Mutating a nanobody against a PRC-barrel domain-containing protein

The target is a PRC-barrel domain-containing protein, possibly a single domain of it.

Target sequence: MPAAFSAELSGRRVLDSRGDLLGTIVDLFIDDVGGEVLGLLLDLDHGLDPNLLPWPAFGEHLVIPTEEVASIDEDVHLNR

Starting nanobody: EVQLVESGGGLVQAGGSLRLSCVASGITVSTSNLAWYRQPPGNERDWVATIMTGLIGYADSVKGRFTVSRDNAKNTLYLQMNSLEPEDTATYYCWDIRRDIWGQGTLVTVSS

Predicted complex (target, then binder):
Amino acid sequence: MPAAFSAELSGRRVLDSRGDLLGTIVDLFIDDVGGEVLGLLLDLDHGLDPNLLPWPAFGEHLVIPTEEVASIDEDVHLNR
Amino acid sequence: EVQLVESGGGLVQAGGSLRLSCVASGITVSTSNLAWYRQPPGNERDWVATIMTGLIGYADSVKGRFTVSRDNAKNTLYLQMNSLEPEDTATYYCWDIRRDIWGQGTLVTVSS
Repeated sequence: MPAAFSAELSGRRVLDSRGDLLGTIVDLFIDDVGGEVLGLLLDLDHGLDPNLLPWPAFGEHLVIPTEEVASIDEDVHLNR
Repeated sequence: EVQLVESGGGLVQAGGSLRLSCVASGITVSTSNLAWYRQPPGNERDWVATIMTGLIGYADSVKGRFTVSRDNAKNTLYLQMNSLEPEDTATYYCWDIRRDIWGQGTLVTVSS
């Protein structure tokens, strides 16, 4: 497993634009062909229904497209 | 200017099929993250499906019955809806996620 792939972001909280917790980052979603980071794998907070979010599942996690990320500090902040 | 225009809605009996189209201008459908939403009468918009590079996701209520596809030559996103149920009655919208742009919607009515 590439250490740089998940080590810096794994476990960070993901907050929507209101600052509400959506879950935590598990890993990156990577394009097999070009190695491009397409999104972030989200372990959704237990109280949330994944069908209320517009993001596809990959395995047991949701994939947040990279274009939805507003900023990253101690947390991952989404545009919406 | 980005514009999304949905079409293909109509009246159909339960168990029937429809294919919705979302024709885009100002963006390239093949490289855009796009979603389908629906708004049942008197209710909030509900997520239906999202297509992104390398992945398509569906709401549990439509999985196995609805299929999203793209036609790059026509710059069009499709929603194929099979085995329609009265609960699928709604106005269906396509959405450009990054730009937060919605089409005007197309009405689907499923009668029992």

The site on the target comprises a loop from L53 to A57, the nonpolar strand residues F29, L38, V63 and P65, the helical residues P50, N51, E67 and E68, and the terminal R80. The nanobody meets it with all three CDRs and part of its framework. Residues are numbered sequentially along each chain.

All structures and binding outcomes here are computer predictions, not measurements. Each round mutates the parent, meaning the best design so far, and is judged against it.

1. Should A59H be considered a gain-of-binding variant? Prediction: Yes, it gains binding. In the binder's CDR2, A59 only grazes target N51, whereas histidine packs against it. The larger, polar ring probably reaches an amide that a methyl group can hardly cover. A59H is carried forward.

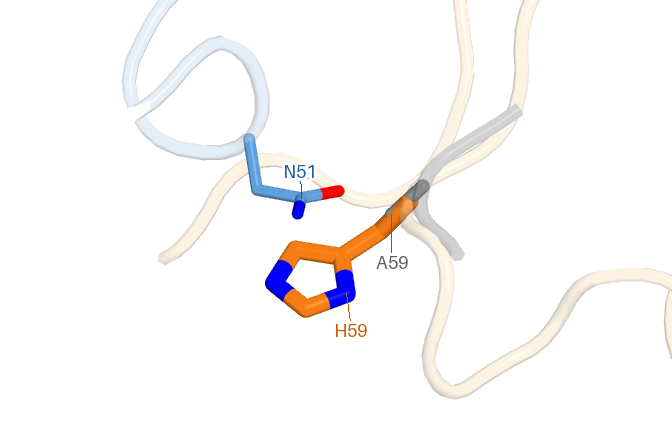
A59H beside target N51, with the old side chain in gray, the new one in orange and the target in blue. In every panel, a dashed line is a polar contact in that particular model; the text follows the consensus of the predictions, so the two can differ.

2. What is the expected binding outcome of M52I? Prediction: Probably greatly diminished binding. M52 in CDR2 lies against target L38, P56, V63 and P65, and with isoleucine the binder cannot be placed reliably. Both side chains are hydrophobic, so this patch may need the reach and flexibility of unbranched methionine. The parent stays.

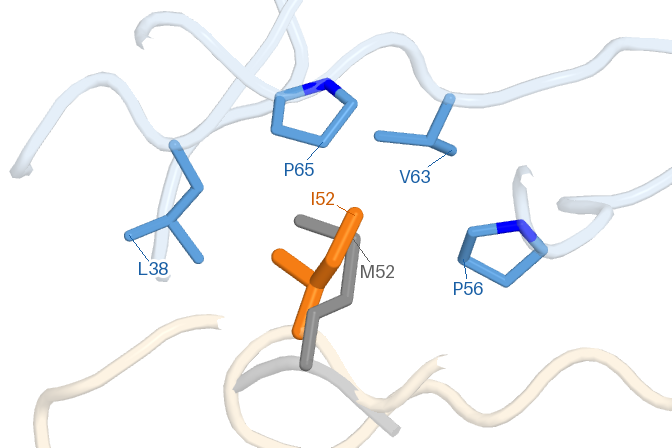
M52I among target L38, P56, V63 and P65.

3. Is binding increased, decreased or unchanged by Y58Q/I97R? Prediction: Sharply decreased. Y58 in CDR2 merely brushes target N51, while I97 in CDR3 rests on target E68 and makes a backbone hydrogen bond to target R80. The variant has no dependable binding geometry, and this round cannot separate the two mutations. Neither is kept.

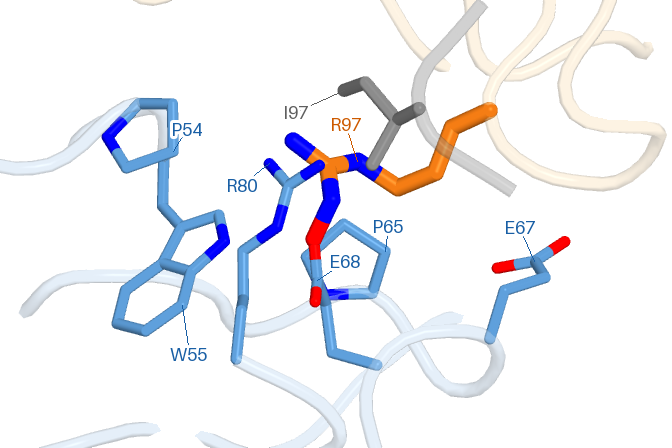
I97R with target P54, W55, P65, E67, E68 and R80.

4. Following I97H/D100Y, how does the binder compare with the parent? Prediction: It binds far worse. These CDR3 mutations replace the isoleucine against target E68 and an aspartate lightly touching target R80. How the variant would sit is uncertain. Two new rings may crowd this edge of the site, though either mutation could be responsible. Both are dropped.

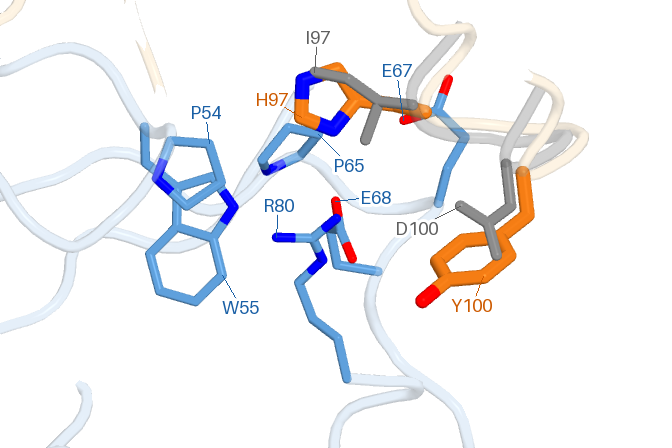
I97H/D100Y with target P54, W55, P65, E67, E68 and R80.

5. Does I97V count as a gain-of-binding mutation? Prediction: No, it loses binding. Valine still touches target E68 and adds target E67, but the backbone hydrogen bond to target R80 disappears. A side chain shorter by one carbon may let CDR3 settle less favorably. The binder keeps I97.

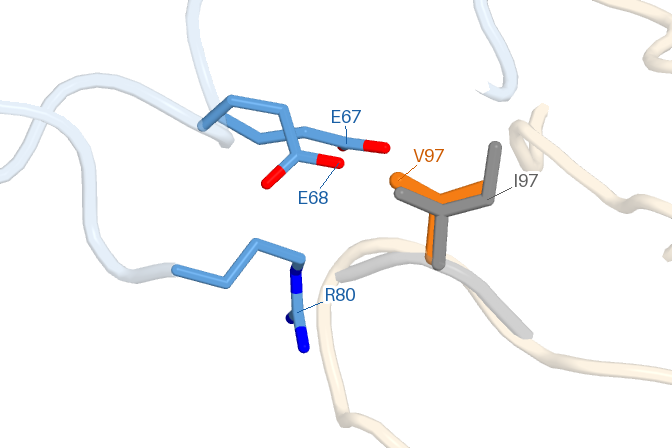
I97V near target E67, E68 and R80.

6. What binding outcome is expected of Y58V? Prediction: Probably unchanged binding. Valine gives up tyrosine's glancing contact with target N51. Elsewhere, binder N33 gains packing with target P65 and binder T50 with target P54, while binder L55 leaves target F29. These shifts may cancel out, and the parent is retained.

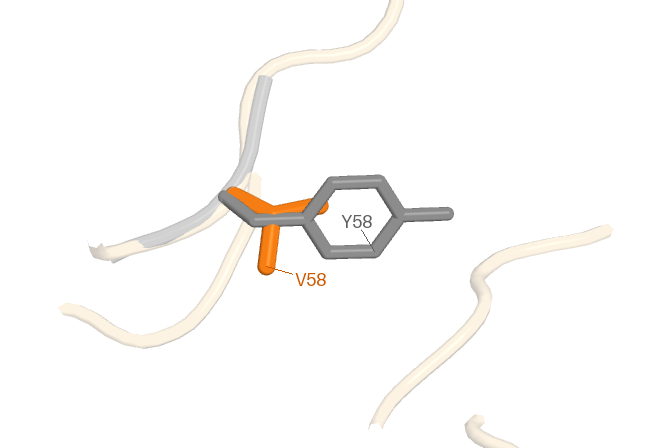
Y58V, with no target residue close enough to draw.

7. Does N33I/L55Q increase binding, decrease it or leave it unchanged? Prediction: It decreases binding greatly. N33 in CDR1 hydrogen-bonds to target E67, and L55 in CDR2 covers target F29, P56, A57, F58 and V63. No reliable complex emerges for the variant. Isoleucine cannot offer a side-chain hydrogen bond, and glutamine brings polarity to a greasy patch, so either could hurt. The pair is discarded.

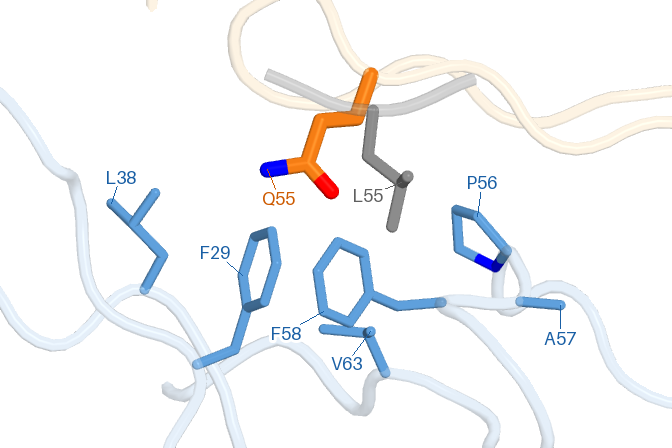
L55Q laid onto the parent's pose, with target F29, L38, P56, A57, F58 and V63.

8. After G57A, how does binding compare with the parent's? Prediction: It is much weaker. G57 in CDR2 skims target P56, and the alanine variant finds no convincing placement. There may be no room for a methyl group, or the backbone may need glycine's freedom. G57 stays.

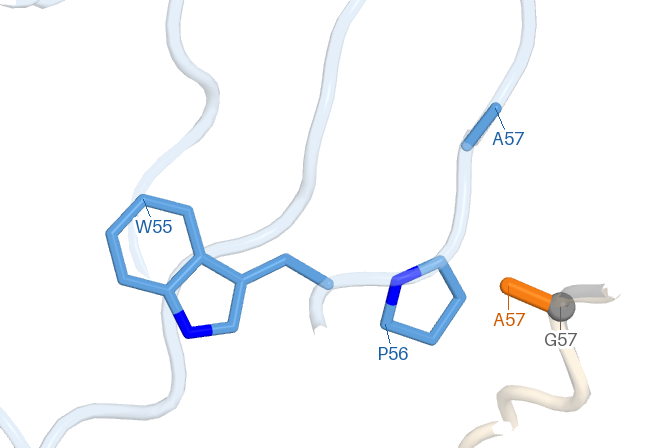
G57A laid onto the parent's pose, with target W55, P56 and A57.

9. Is H59Y a gain-of-binding variant? Prediction: No, it loses much of its binding. Binder H59 sits against target N51, but with tyrosine the complex becomes uncertain. Since histidine outperforms both alanine and tyrosine, the position seems to suit a medium-sized polar ring, with tyrosine perhaps too long. H59 remains.

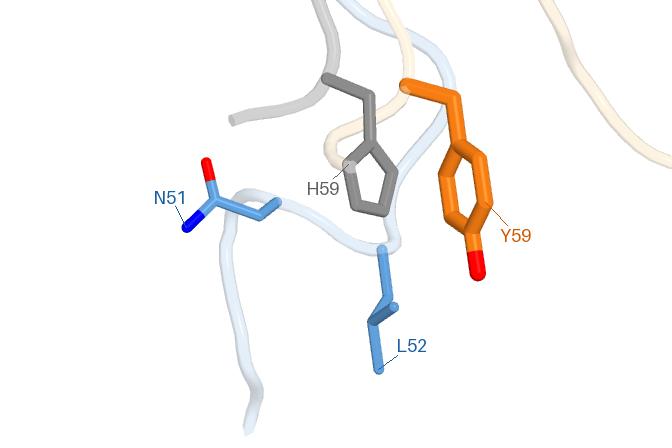
H59Y beside target N51 and L52.

10. What is N33E expected to do to binding? Prediction: Probably diminish it. Binder N33 touches and hydrogen-bonds to target E67. Glutamate instead leans on target P65 and brings its negative charge close to that same E67. Trading a hydrogen bond for repulsion likely explains the loss, and the parent stands.

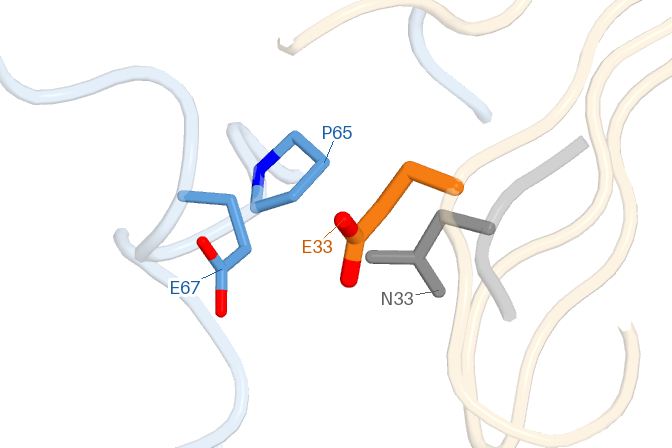
N33E near target P65 and E67.

11. Is the effect of R98K on binding an increase, a decrease or no change? Prediction: An increase. R98 in CDR3 packs against target E67 and forms a salt bridge with it. Lysine keeps the packing but makes a backbone hydrogen bond in place of the bridge, while binder I97 loses its bond to target R80. CDR3 may sit more comfortably, although these contacts do not clearly explain the gain. R98K joins the parent.

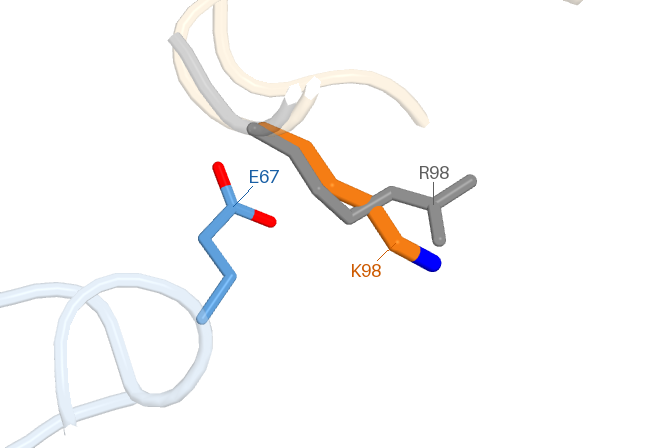
R98K beside target E67.

12. Following W95Y, how does the binder fare against the parent? Prediction: It binds worse. W95 in CDR3 spans target P54 and R80, whereas tyrosine scarcely reaches the latter. In the binder's framework, Y37 trades packing with target P54 for a hydrogen bond to target R80, and W47 exchanges target N51 for target W55. The broad indole probably fills this space better, and W95 is retained.

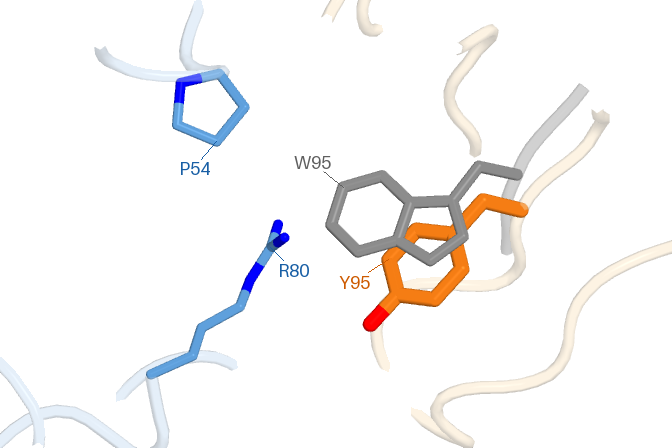
W95Y with target P54 and R80.

13. Should Y58Q alone be considered a gain-of-binding variant? Prediction: No, it loses binding heavily. Glutamine brushes target N51 just as tyrosine does, and binder I97 even regains its backbone bond to target R80, so the contacts do not explain the loss. Because valine is tolerated, a hydrophobic side chain here may support CDR2. Y58Q is dropped, and it could by itself account for round 3.

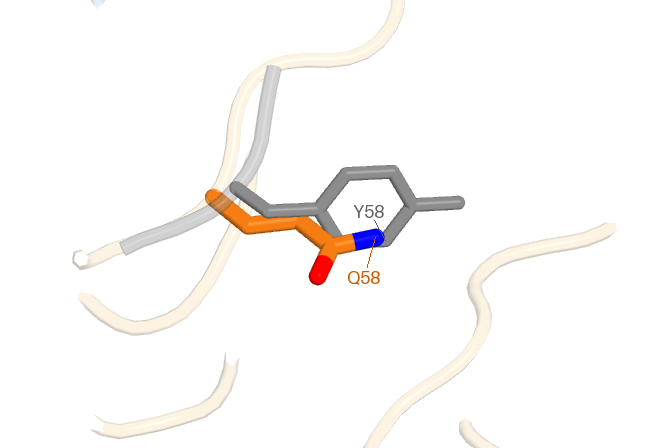
Y58Q, with no target residue near enough to show.

14. What is the expected binding outcome of L55V/R99N? Prediction: Probably improved binding. At binder position 55, valine holds on to target F29 and P56 but lets go of target F58 and V63. Position 99 in CDR3 has no lasting target contact before or after. The contacts offer no clear reason for the gain, and neither mutation can take sole credit. Both enter the parent.

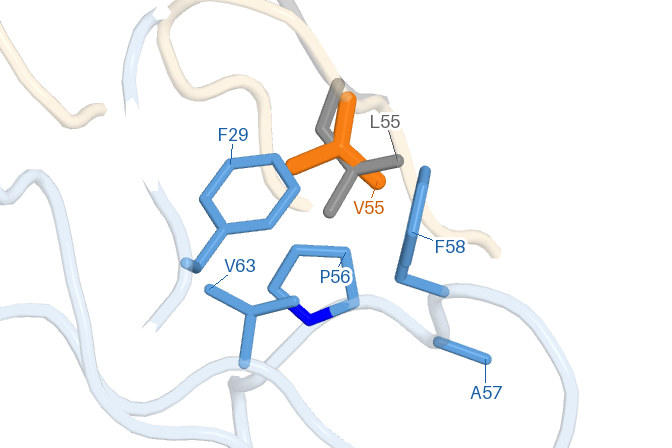
L55V with target F29, P56, A57, F58 and V63.

15. With T50F/G54D, is binding increased, decreased or unchanged? Prediction: Greatly decreased. In CDR2, T50 hydrogen-bonds to the backbone of target P54 and rests against target P56, while G54 lightly touches target F29. The variant cannot be positioned with confidence. Phenylalanine replaces a hydroxyl with bulk, and aspartate adds charge near a nonpolar ring, so either may be at fault. Neither is kept.

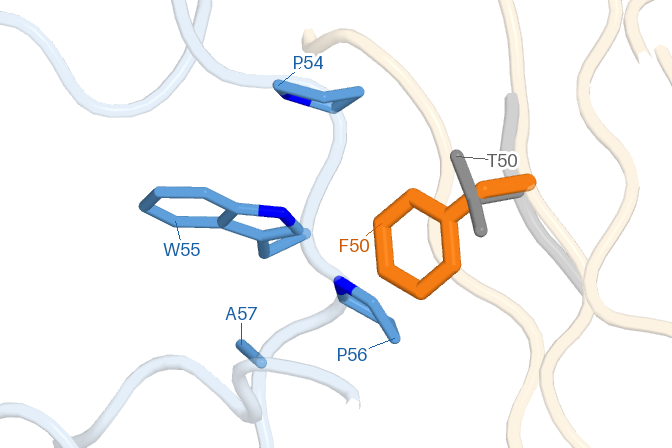
T50F laid onto the parent's pose, with target P54, W55, P56 and A57.

16. How does the binder carrying T53E compare with the parent? Prediction: It binds comparably. This CDR2 position stays against target L38, but glutamate approaches the like-charged target D31. Meanwhile, binder D100 gains a salt bridge with target R80, which may offset the repulsion. The parent keeps T53.

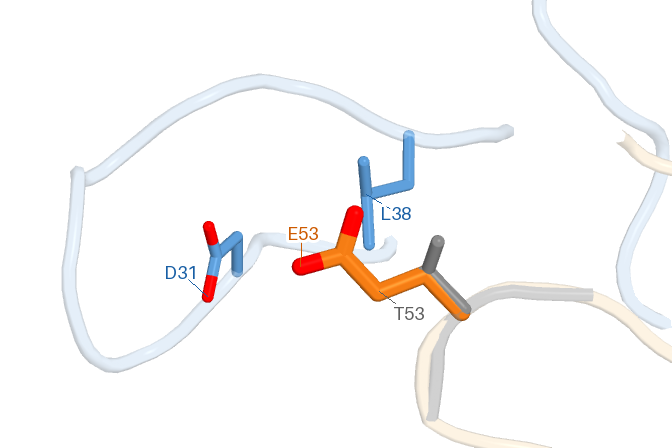
T53E near target D31 and L38.

17. Does H59A/I97W qualify as a gain-of-binding variant? Prediction: No, it loses a great deal of binding. Alanine no longer holds target N51, and tryptophan leaves target E68 for target P54, W55, P65 and E67. Binder Y37 loses target P54, while target N51 loses its packing with binder W47 and its backbone hydrogen bond with binder D60. Undoing round 1 probably contributes, and the indole may also push the framework away. The parent stays.

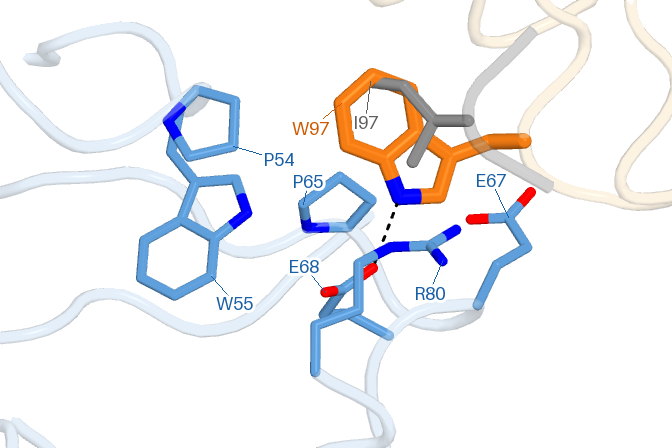
I97W with target P54, W55, P65, E67, E68 and R80.

18. What binding outcome is expected from V55I? Prediction: Probably unchanged binding. Isoleucine preserves valine's contacts with target F29 and P56 and extends to target F58. That extra reach appears to add little, so V55 is retained.

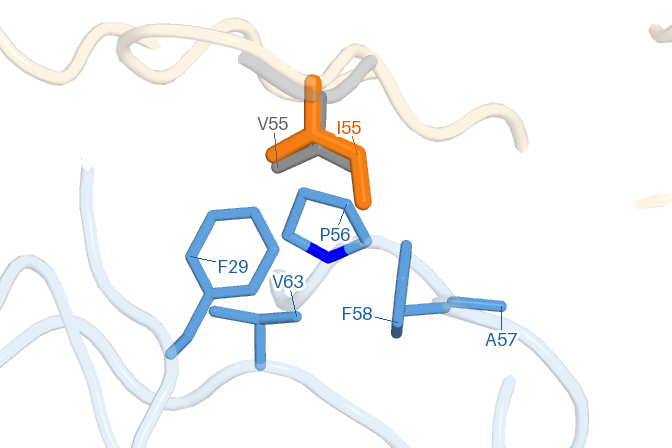
V55I with target F29, P56, A57, F58 and V63.

The best design overall is A59H/L55V/R98K/R99N. It is predicted to bind far better than the starting nanobody, and its interface is modelled with confidence.

Final sequence: EVQLVESGGGLVQAGGSLRLSCVASGITVSTSNLAWYRQPPGNERDWVATIMTGVIGYHDSVKGRFTVSRDNAKNTLYLQMNSLEPEDTATYYCWDIKNDIWGQGTLVTVSS

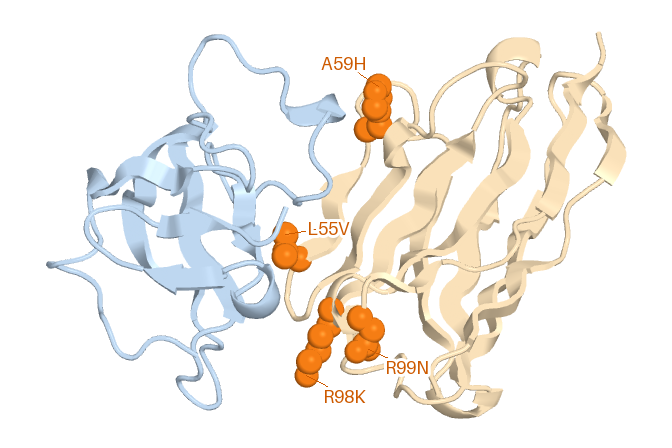
The final complex, with the target in pale blue, the binder in pale orange and the side chains of A59H/L55V/R98K/R99N as orange spheres.

The predictions favor a binder that surrounds the target's P54 and P56. Aromatic binder residues Y37, W47 and W95 meet the first proline, and binder T50 bonds to its backbone. On the target's nonpolar patch, the binder does best with flexible M52 and valine or isoleucine at 55, while either threonine or glutamate at 53 can cover target L38.

At the polar edges, the predictions favor binder H59 alongside D60 against target N51, binder N33 and K98 hydrogen-bonding to target E67, and binder I97 against target E68. Glycine suits binder position 57, and tyrosine or valine suits 58.

The binder changes to avoid, by these predictions, are isoleucine at 52, alanine at 57, glutamine at 58, tyrosine at 59 or 95, valine at 97, and a negative charge at 33 beside target E67. Bulky residues at binder positions 50 and 97 also look unfavorable, though that evidence comes only from paired mutations.